Residue replacements in a minibinder against an IS200-like transposase protein

The target is a transposase IS200-like domain-containing protein from Cytophagales.

Target sequence: MEYYRNLPHFQPLEAAYFITMRLYGSMPKHLIELLKEEQEVVRNRLSASEDTESELYQHQKRYFARFDSFLDRPDNGPYWLSEPAIAEIVKEALHHRAGMEYGLIAFCLMSNHLHLVIHTYGNTKADFFLYRLLQSFKSYTARRANQFLKREGPFWHPESYDHIVRNGDELKRIILYTLNNPVKAGLVAD

Starting minibinder sequence: MSFLEKLIEKLKKFKGFKEEENKKGNKFATVTFRKDGSKFSKNDPKYKSLIYLEKEEKKVEKLMK

In silico complex, binder last:
């Protein structure tokens, strides 16, 4: 961790990432902009103080939780990921890439978004490689899903939430969050 | 019981629970939940969401330390 503050640093082999992707149109643009403005105001206030990284981290977690709760609202279609064929396309694409480029730990595929937990293998340029991997995944699954839907145009929103998991305790909490998402959203009766 | 074992036991309680193995031999658990207002027809599989959890505990346990 200390190397991180002074120079560009590639993550160690055991780094894990929490990634959230959403369908294009799954959230109103003005709401996204409002949430980003609120996040920026708080970040600027915390950065101007000598408050710890822990306080910035806690705020980032609250921001994400609020963002994710809006995604779970019933009127945030489209809901293409609820189609069994599309869900299978996504599941197969995740497994196809697993074991070679990343280790697949957990995921939750909701009707309009994906929560993904992975760890990297032996790649000293993990941040750059991860971005390229995600673009390849999004492009492939979007093409296959659009073919099934007989549509054209954007499938995934171009922006995703990416978080580097800081330690083992956080990894446990993120896995629990990912697996509990359908219950949190009120999608499971018990 | 380990963290992952506890999670898998919790997941086993859901009707849509399955233990699977991909083409590469990786073992995982999945749960398929009920439709949440999606456009699934009554004749389709009832995917509302799909949870995946890696079952290979040594890999994941190492990262959790």
């Amino acid at each position: 961790m200390e190397y991180y503050r002074n120079l560009p640093h590639f993550q160690p082999l055991e780094a894990a990432y929490f990634i959230t992707m959403r369908l294009y149109g799954s959230m109103p643009k003005h709401l996204i902009e409002l949430l980003k403005e609120e996040q920026e105001v708080v970040r600027n206030r915390l950065s101007a103080s000598e408050d710890t990284e822990s306080e910035l981290y806690q705020h980032q977690k609250r921001y994400f939780a609020r963002f994710d709760s809006f995604l779970d609202r019933p009127d945030n279609g489209p809901y293409w990921l609820s189609e069994p064929a599309i869900a299978e396309i996504v599941k197969e694409a995740l497994h196809h890439r697993a074991g070679m480029e990343y280790g697949l730990i957990a995921f939750c595929l909701m009707s309009n978004h994906l929560h993904l937990v992975i760890h990297t293998y032996g790649n000293t340029k993990a941040d750059f490689f991860l971005y390229r991997l995600l673009q390849s995944f999004k492009s492939y699954t979007a093409r296959r899903a659009n073919q099934f839907l007989k549509r054209e145009g954007p499938f995934w929103h171009p922006e995703s939430y990416d978080h580097i998991v800081r330690n083992g305790d956080e990894l446990k909490r993120i896995i629990l969050y990912t697996l509990n998402n359908p219950v949190k959203a009120g999608l499971v009766a018990d | 019981m380990s963290f992952l074992e506890k999670l898998i036991e919790k997941l086993k309680k859901f009707k849509g629970f399955k233990e699977e193995e991909n083409k590469k031999g990786n073992k995982f658990a999945t749960v398929t939940f009920r439709k949440d207002g999606s456009k699934f027809s009554k004749n389709d599989p009832k995917y509302k969401s799909l949870i995946y959890l890696e079952k290979e505990e040594k890999k994941v346990e190492k990262l959790m330390k």

All structures and outcomes here are computational predictions, not laboratory measurements.

Step 1 makes L7D/L53V in the starting design, which as the best so far is the parent. The variant's predicted affinity for the target decreases sharply. In the parent, L7 on the first helix lies against target L176 and L179, while L53 on the third strand only grazes target I105. The variant cannot be placed reliably on the target. Burying a charged aspartate between two leucines is the likelier cause, although the replacements are not tested apart.

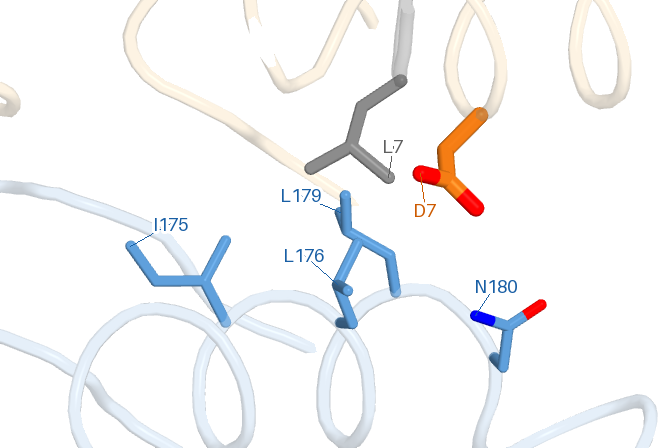
L7D near target I175, L176, L179 and N180, with the old side chain gray, the new one orange and target residues blue. Throughout, dashed lines are the polar contacts of just the one model drawn; the text follows the consensus of the predictions, so the two can differ.

Step 2, F28L/I51Q, is expected to weaken the complex greatly. Binder F28, on the second strand, rests against target H95, and binder I51, on the third, meets target L179. No dependable binding geometry emerges for the variant. Leucine gives up an aromatic face beside the histidine and glutamine brings a polar amide to a nonpolar contact, so either could contribute.

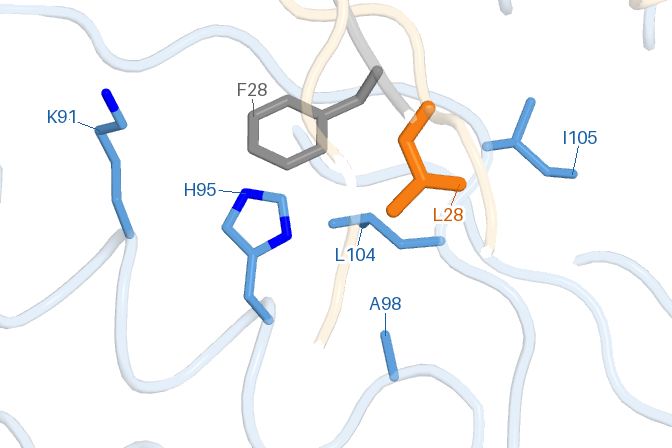
F28L near target K91, H95, A98 and L104.

In step 3, the L50P variant loses much of its predicted affinity. Binder L50, on the third strand, sits against target K91 and F107, and with proline the modelled complex becomes uncertain. Proline has no backbone NH to donate and fits poorly within a strand, so the damage probably extends beyond the missing leucine contacts.

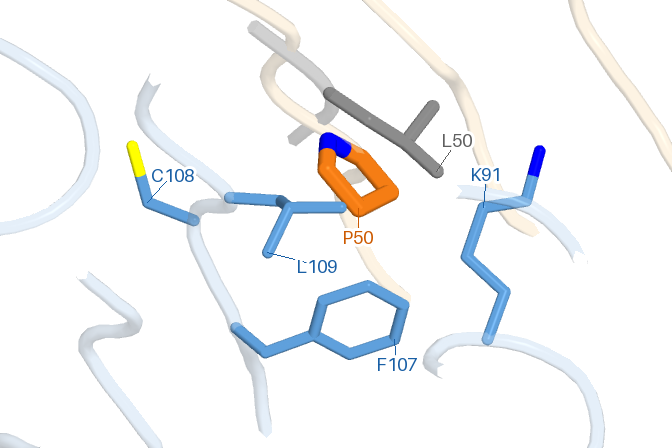
L50P near target K91, F107, C108 and L109.

Step 4 makes S49M/E54R, and computed affinity falls steeply. Both positions are on the binder's third strand, where S49 brushes target L109 and M110 and E54 brushes target L104. The variant has no trustworthy placement. Both side chains grow and one reverses its charge, but such light contacts do not explain so large a loss.

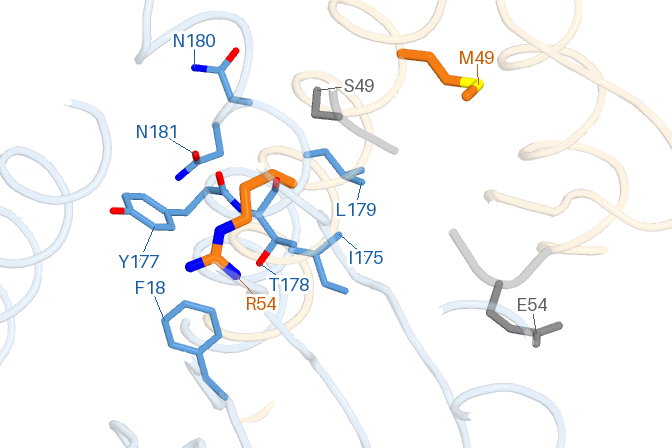
S49M/E54R overlaid on the parent's pose, with target residues including I175, T178 and L179.

Step 5, K48Y/L50V, is expected to leave the complex about as strong as before. On the binder's third strand, K48 only skims target S82, L109 and M110, whereas Y48 lies against L109 and forms a backbone hydrogen bond with it. Binder V50 keeps the leucine's contact with target F107 and pairs with its backbone, but no longer reaches target K91. The binder shifts, and the new strand pairing may offset the lost packing. The parent is retained.

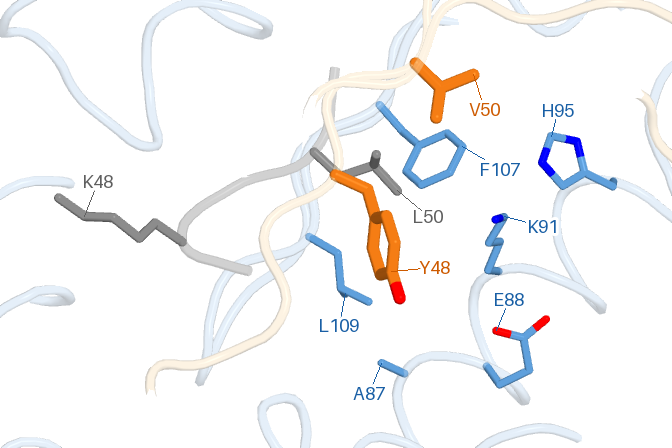
K48Y/L50V near target K91, F107 and L109, with the parent overlaid on the new pose.

In step 6, the S38A variant keeps roughly the same predicted affinity. Neither serine nor alanine at this binder loop position makes a lasting contact with the target, so the hydroxyl appears dispensable. The replacement is not carried forward.

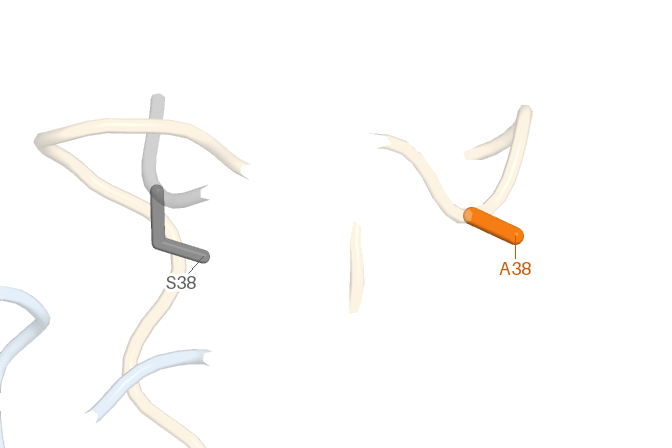
S38A, with no target residue close enough to draw.

Step 7 makes E54R alone, and modelled affinity decreases. The faint contact of binder E54 with target L104 disappears, and arginine finds no steady partner. The binder moves, letting its K48 touch target L179 and hydrogen-bond to that backbone, which evidently does not compensate. The loss is milder than in step 4, suggesting that S49M adds to the damage there.

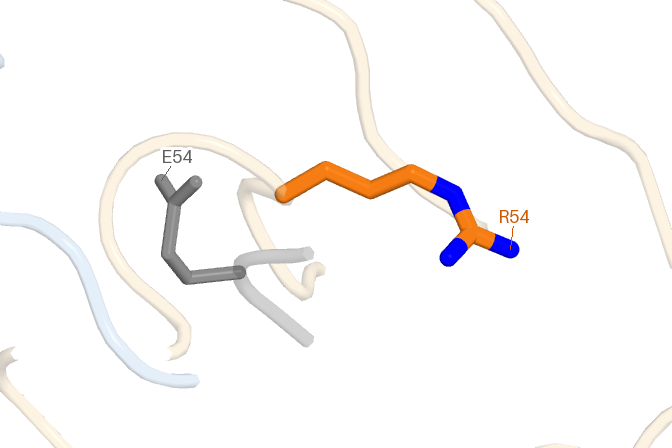
E54R, with no target residue within drawing distance.

Step 8, Y52E, is expected to weaken the complex severely. Binder Y52 reaches from the third strand across target H95, L104, A106 and F107. With glutamate, the binder finds no convincing position on the target. A smaller, charged side chain probably cannot cover this largely nonpolar patch, and burying it would mean stripping away tightly held water.

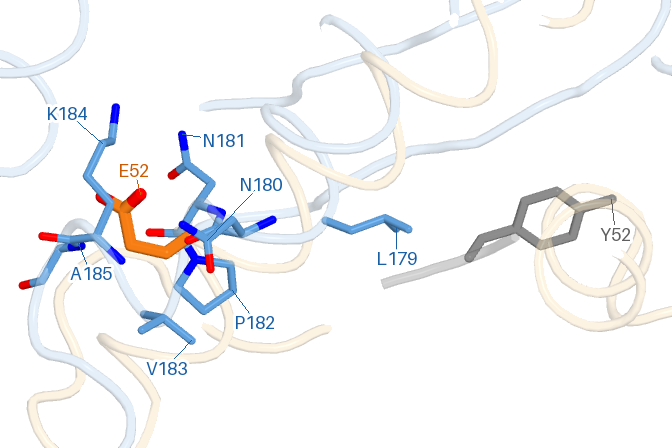
Y52E overlaid on the parent's pose, with target residues L179 through A185.

In step 9, the F3W/F33L variant loses predicted affinity. On the binder's first helix, F3 contacts target K172, I175 and L176, while W3 keeps K172 and I175 but misses L176 despite its larger ring. On the second strand, L33 meets target P182 just as F33 does. A poorer fit of tryptophan against the target helix is plausible, though the smaller leucine may also cost something.

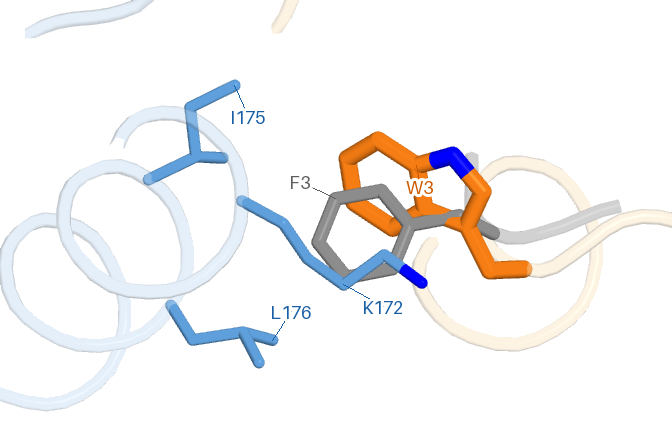
F3W beside target K172, I175 and L176.

Step 10 makes L50G, and predicted affinity drops. Glycine gives up the leucine's packing against target K91 and F107 but forms a backbone hydrogen bond with target L109. As the binder resettles, its N22 and N26 hydrogen-bond to the backbones of target H95 and A98, respectively, and its F28 reaches A98. The loss is smaller than with proline, which suggests that position 50 contributes through both its backbone and its side chain.

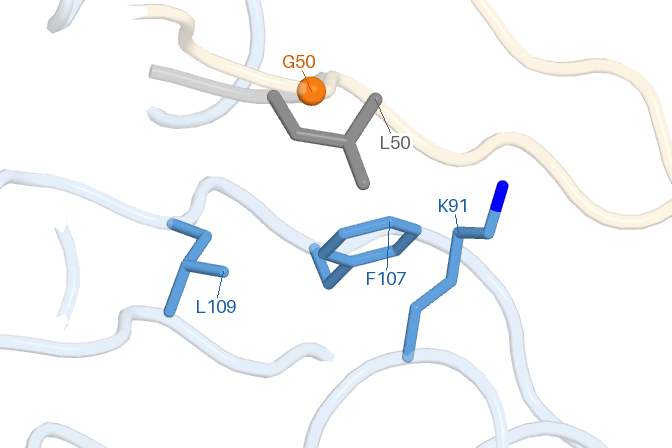
L50G beside target K91, F107 and L109.

Step 11, E20P, is expected to make the complex much weaker. Binder E20, on the first strand, forms a salt bridge with target K91, and the proline variant yields no reliable arrangement. The replacement removes the charge pair and may also distort the binder's sheet, two effects this step cannot separate.

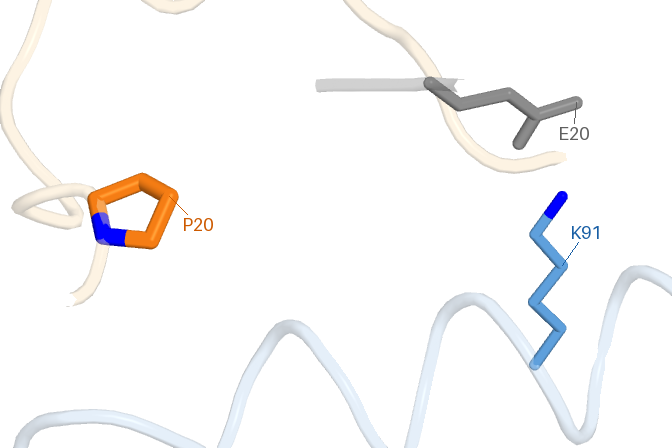
E20P overlaid on the parent's pose, with target K91.

In step 12, the K59R/M64L variant gains predicted affinity. Both positions are on the binder's second helix. K59 hardly reaches target Y121, whereas R59 settles against it, perhaps because the flat guanidinium group suits an aromatic ring. Binder L64 keeps the methionine's contacts with target L171 and K172 using a less flexible side chain, and binder K46 picks up target P182. Neither replacement can be credited alone, and both go forward in the new parent.

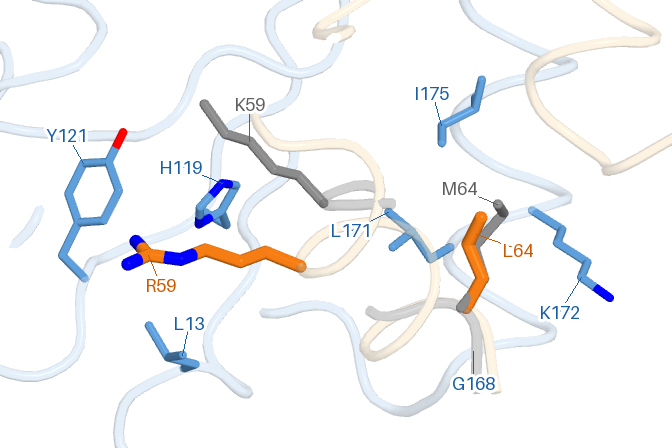
K59R/M64L near target H119, Y121, L171 and K172.

Step 13 makes L53F/L63A, and computed affinity decreases relative to the new parent. On the third strand, binder L53 grazes target L104 and I105, while F53 holds no contact. On the second helix, binder L63 lies against target E14 and H119, while A63 only brushes target G168 and L171. The binder shifts: its F14, K15 and N22 gain contacts with target A189, D190 and H95, but its K24 leaves target M100 and its K46 leaves target M110 and P182. The shortened side chain at 63 is a plausible cause, though it is not isolated.

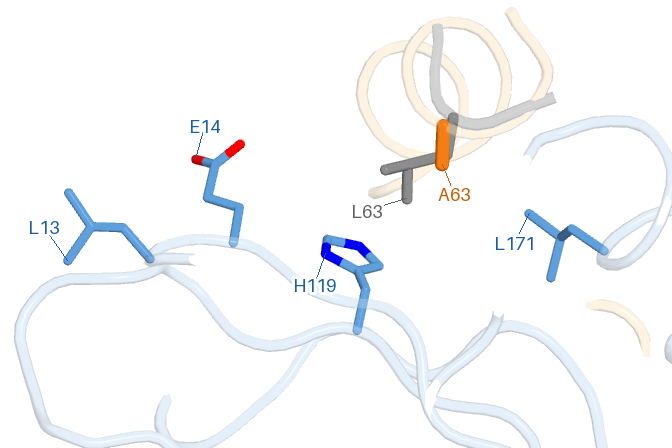
L63A near target L13, E14, H119 and L171.

Step 14, P45T, is expected to leave the strength of the complex essentially unchanged. In the loop before the third strand, the backbone of binder P45 hydrogen-bonds to target S111. T45 instead rests against target S82, and neighboring binder K46 loses target P182. This looks like an even exchange, and the parent keeps its proline.

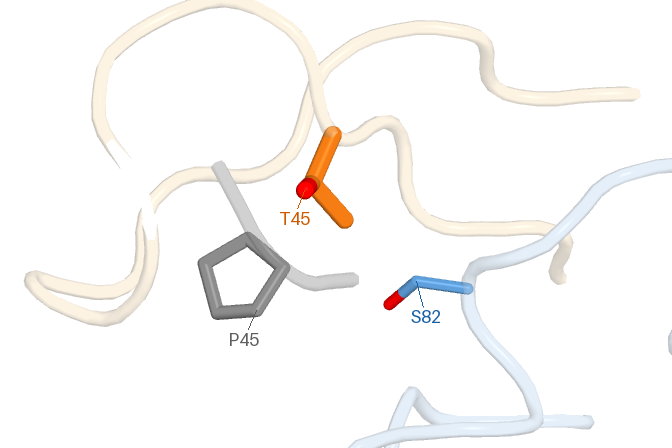
P45T beside target S82, with the parent overlaid on the new pose.

In step 15, the I51Y/E56D variant loses modelled affinity. In the current parent, I51 on the third strand lightly touches target F107, and E56 in the following loop lies against target Y121. Neither new residue holds a contact. The binder moves so that its F14 and F33 reach target V188 and L187, while its K46 leaves target M110 and P182. Aspartate may be too short, or tyrosine too bulky, to preserve the fit.

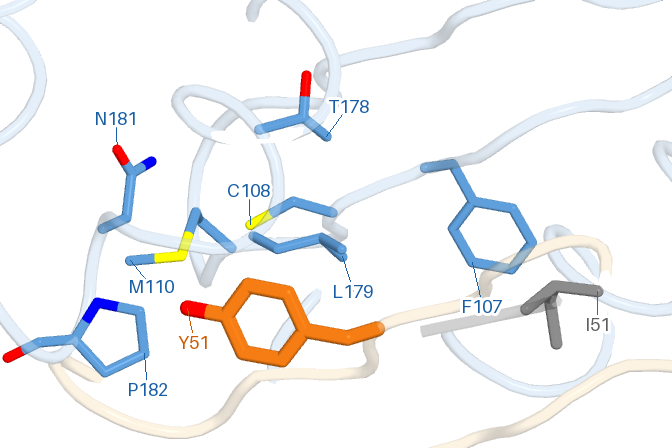
I51Y near target F107, C108, L179 and P182, with the parent overlaid on the new pose.

Step 16 makes K46L, and predicted affinity decreases sharply. From its loop, binder K46 lies along target D72, M110 and P182 and forms a salt bridge with D72. The leucine variant cannot be positioned with confidence. Lysine offers both a hydrocarbon stem and a positive tip, and replacing it probably leaves the target aspartate facing a nonpolar group.

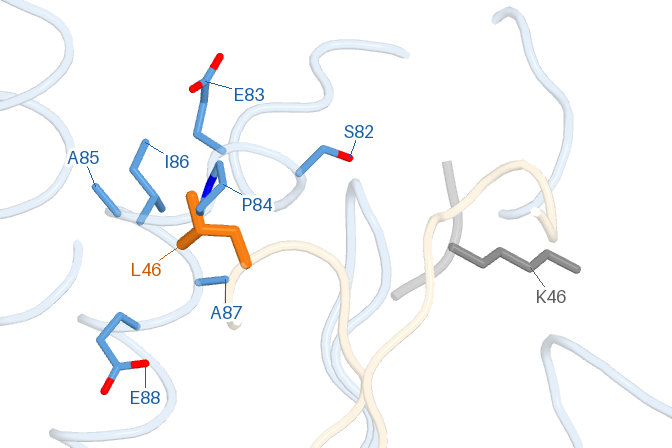
K46L overlaid on the parent's pose, with target residues S82 through E88.

Step 17, L50Y, is expected to strengthen the complex. In this parent, L50 only skims target F107. Y50 lies against target A87, K91 and L109 and forms a backbone hydrogen bond with L109. The binder shifts, bringing its F33, S49 and I51 onto target V188, M110 and C108, respectively. In exchange, its E20 loses the salt bridge with target K91, its K24 leaves target M100 and its K46 leaves target M110. Tyrosine seems to combine the strand pairing that valine and glycine allow with a reach that neither has. This variant becomes the parent.

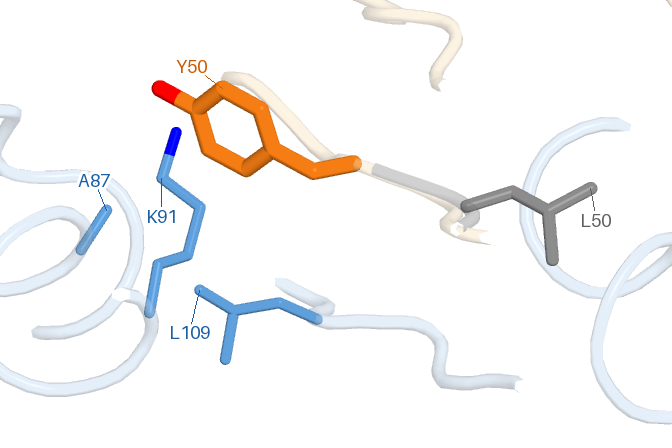
L50Y beside target A87, K91 and L109, with the parent overlaid on the new pose.

The best design overall carries L50Y/K59R/M64L. It is predicted to bind far better than the starting design, and its interface is modelled with confidence.

Final sequence: MSFLEKLIEKLKKFKGFKEEENKKGNKFATVTFRKDGSKFSKNDPKYKSYIYLEKEEKRVEKLLK

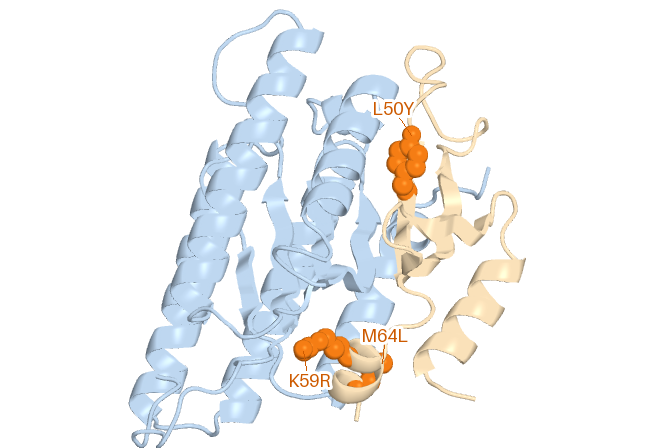
The whole final complex, with the target pale blue, the binder pale orange and the side chains that differ from the start as orange spheres.

The predictions favor a binder that pairs a strand with the target's I105 to L109 stretch and covers the surface on either side. In the final model, binder Y50, Y52 and E54 form backbone hydrogen bonds with target L109, F107 and I105. Tyrosine is the best of the residues tried at 50, where it reaches target A87 and K91. Binder position 52 favors its aromatic ring over an acid on the patch formed by target H95 and L104 to F107, while the nonpolar binder I51 meets target C108, L179 and P182.

Around that strand, the models favor hydrophobic side chains at binder positions 3, 7 and 64 against the target helix from L171 to L176, and at 60 and 63 against target I105 and H119. Binder F28 covers target H95, and binder F33 covers target P182, V183 and L187 to A189, flanked by backbone hydrogen bonds from its neighbors T32 and R34. Positive charges appear useful where they find an acid: binder R59 pairs with target E14, binder R34 with target D190 and, in the preceding parent, binder K46 with target D72. Support for most of these positions comes from paired replacements or modelled contacts alone.

The predictions disfavor proline at binder strand positions 20 and 50, glycine at 50, glutamate at 52, arginine at 54 and leucine at 46. Less directly, the paired replacements argue against polar groups at 7 and 51, against shrinking 63, and against assuming that a larger ring at 3, 51 or 53 brings more contact.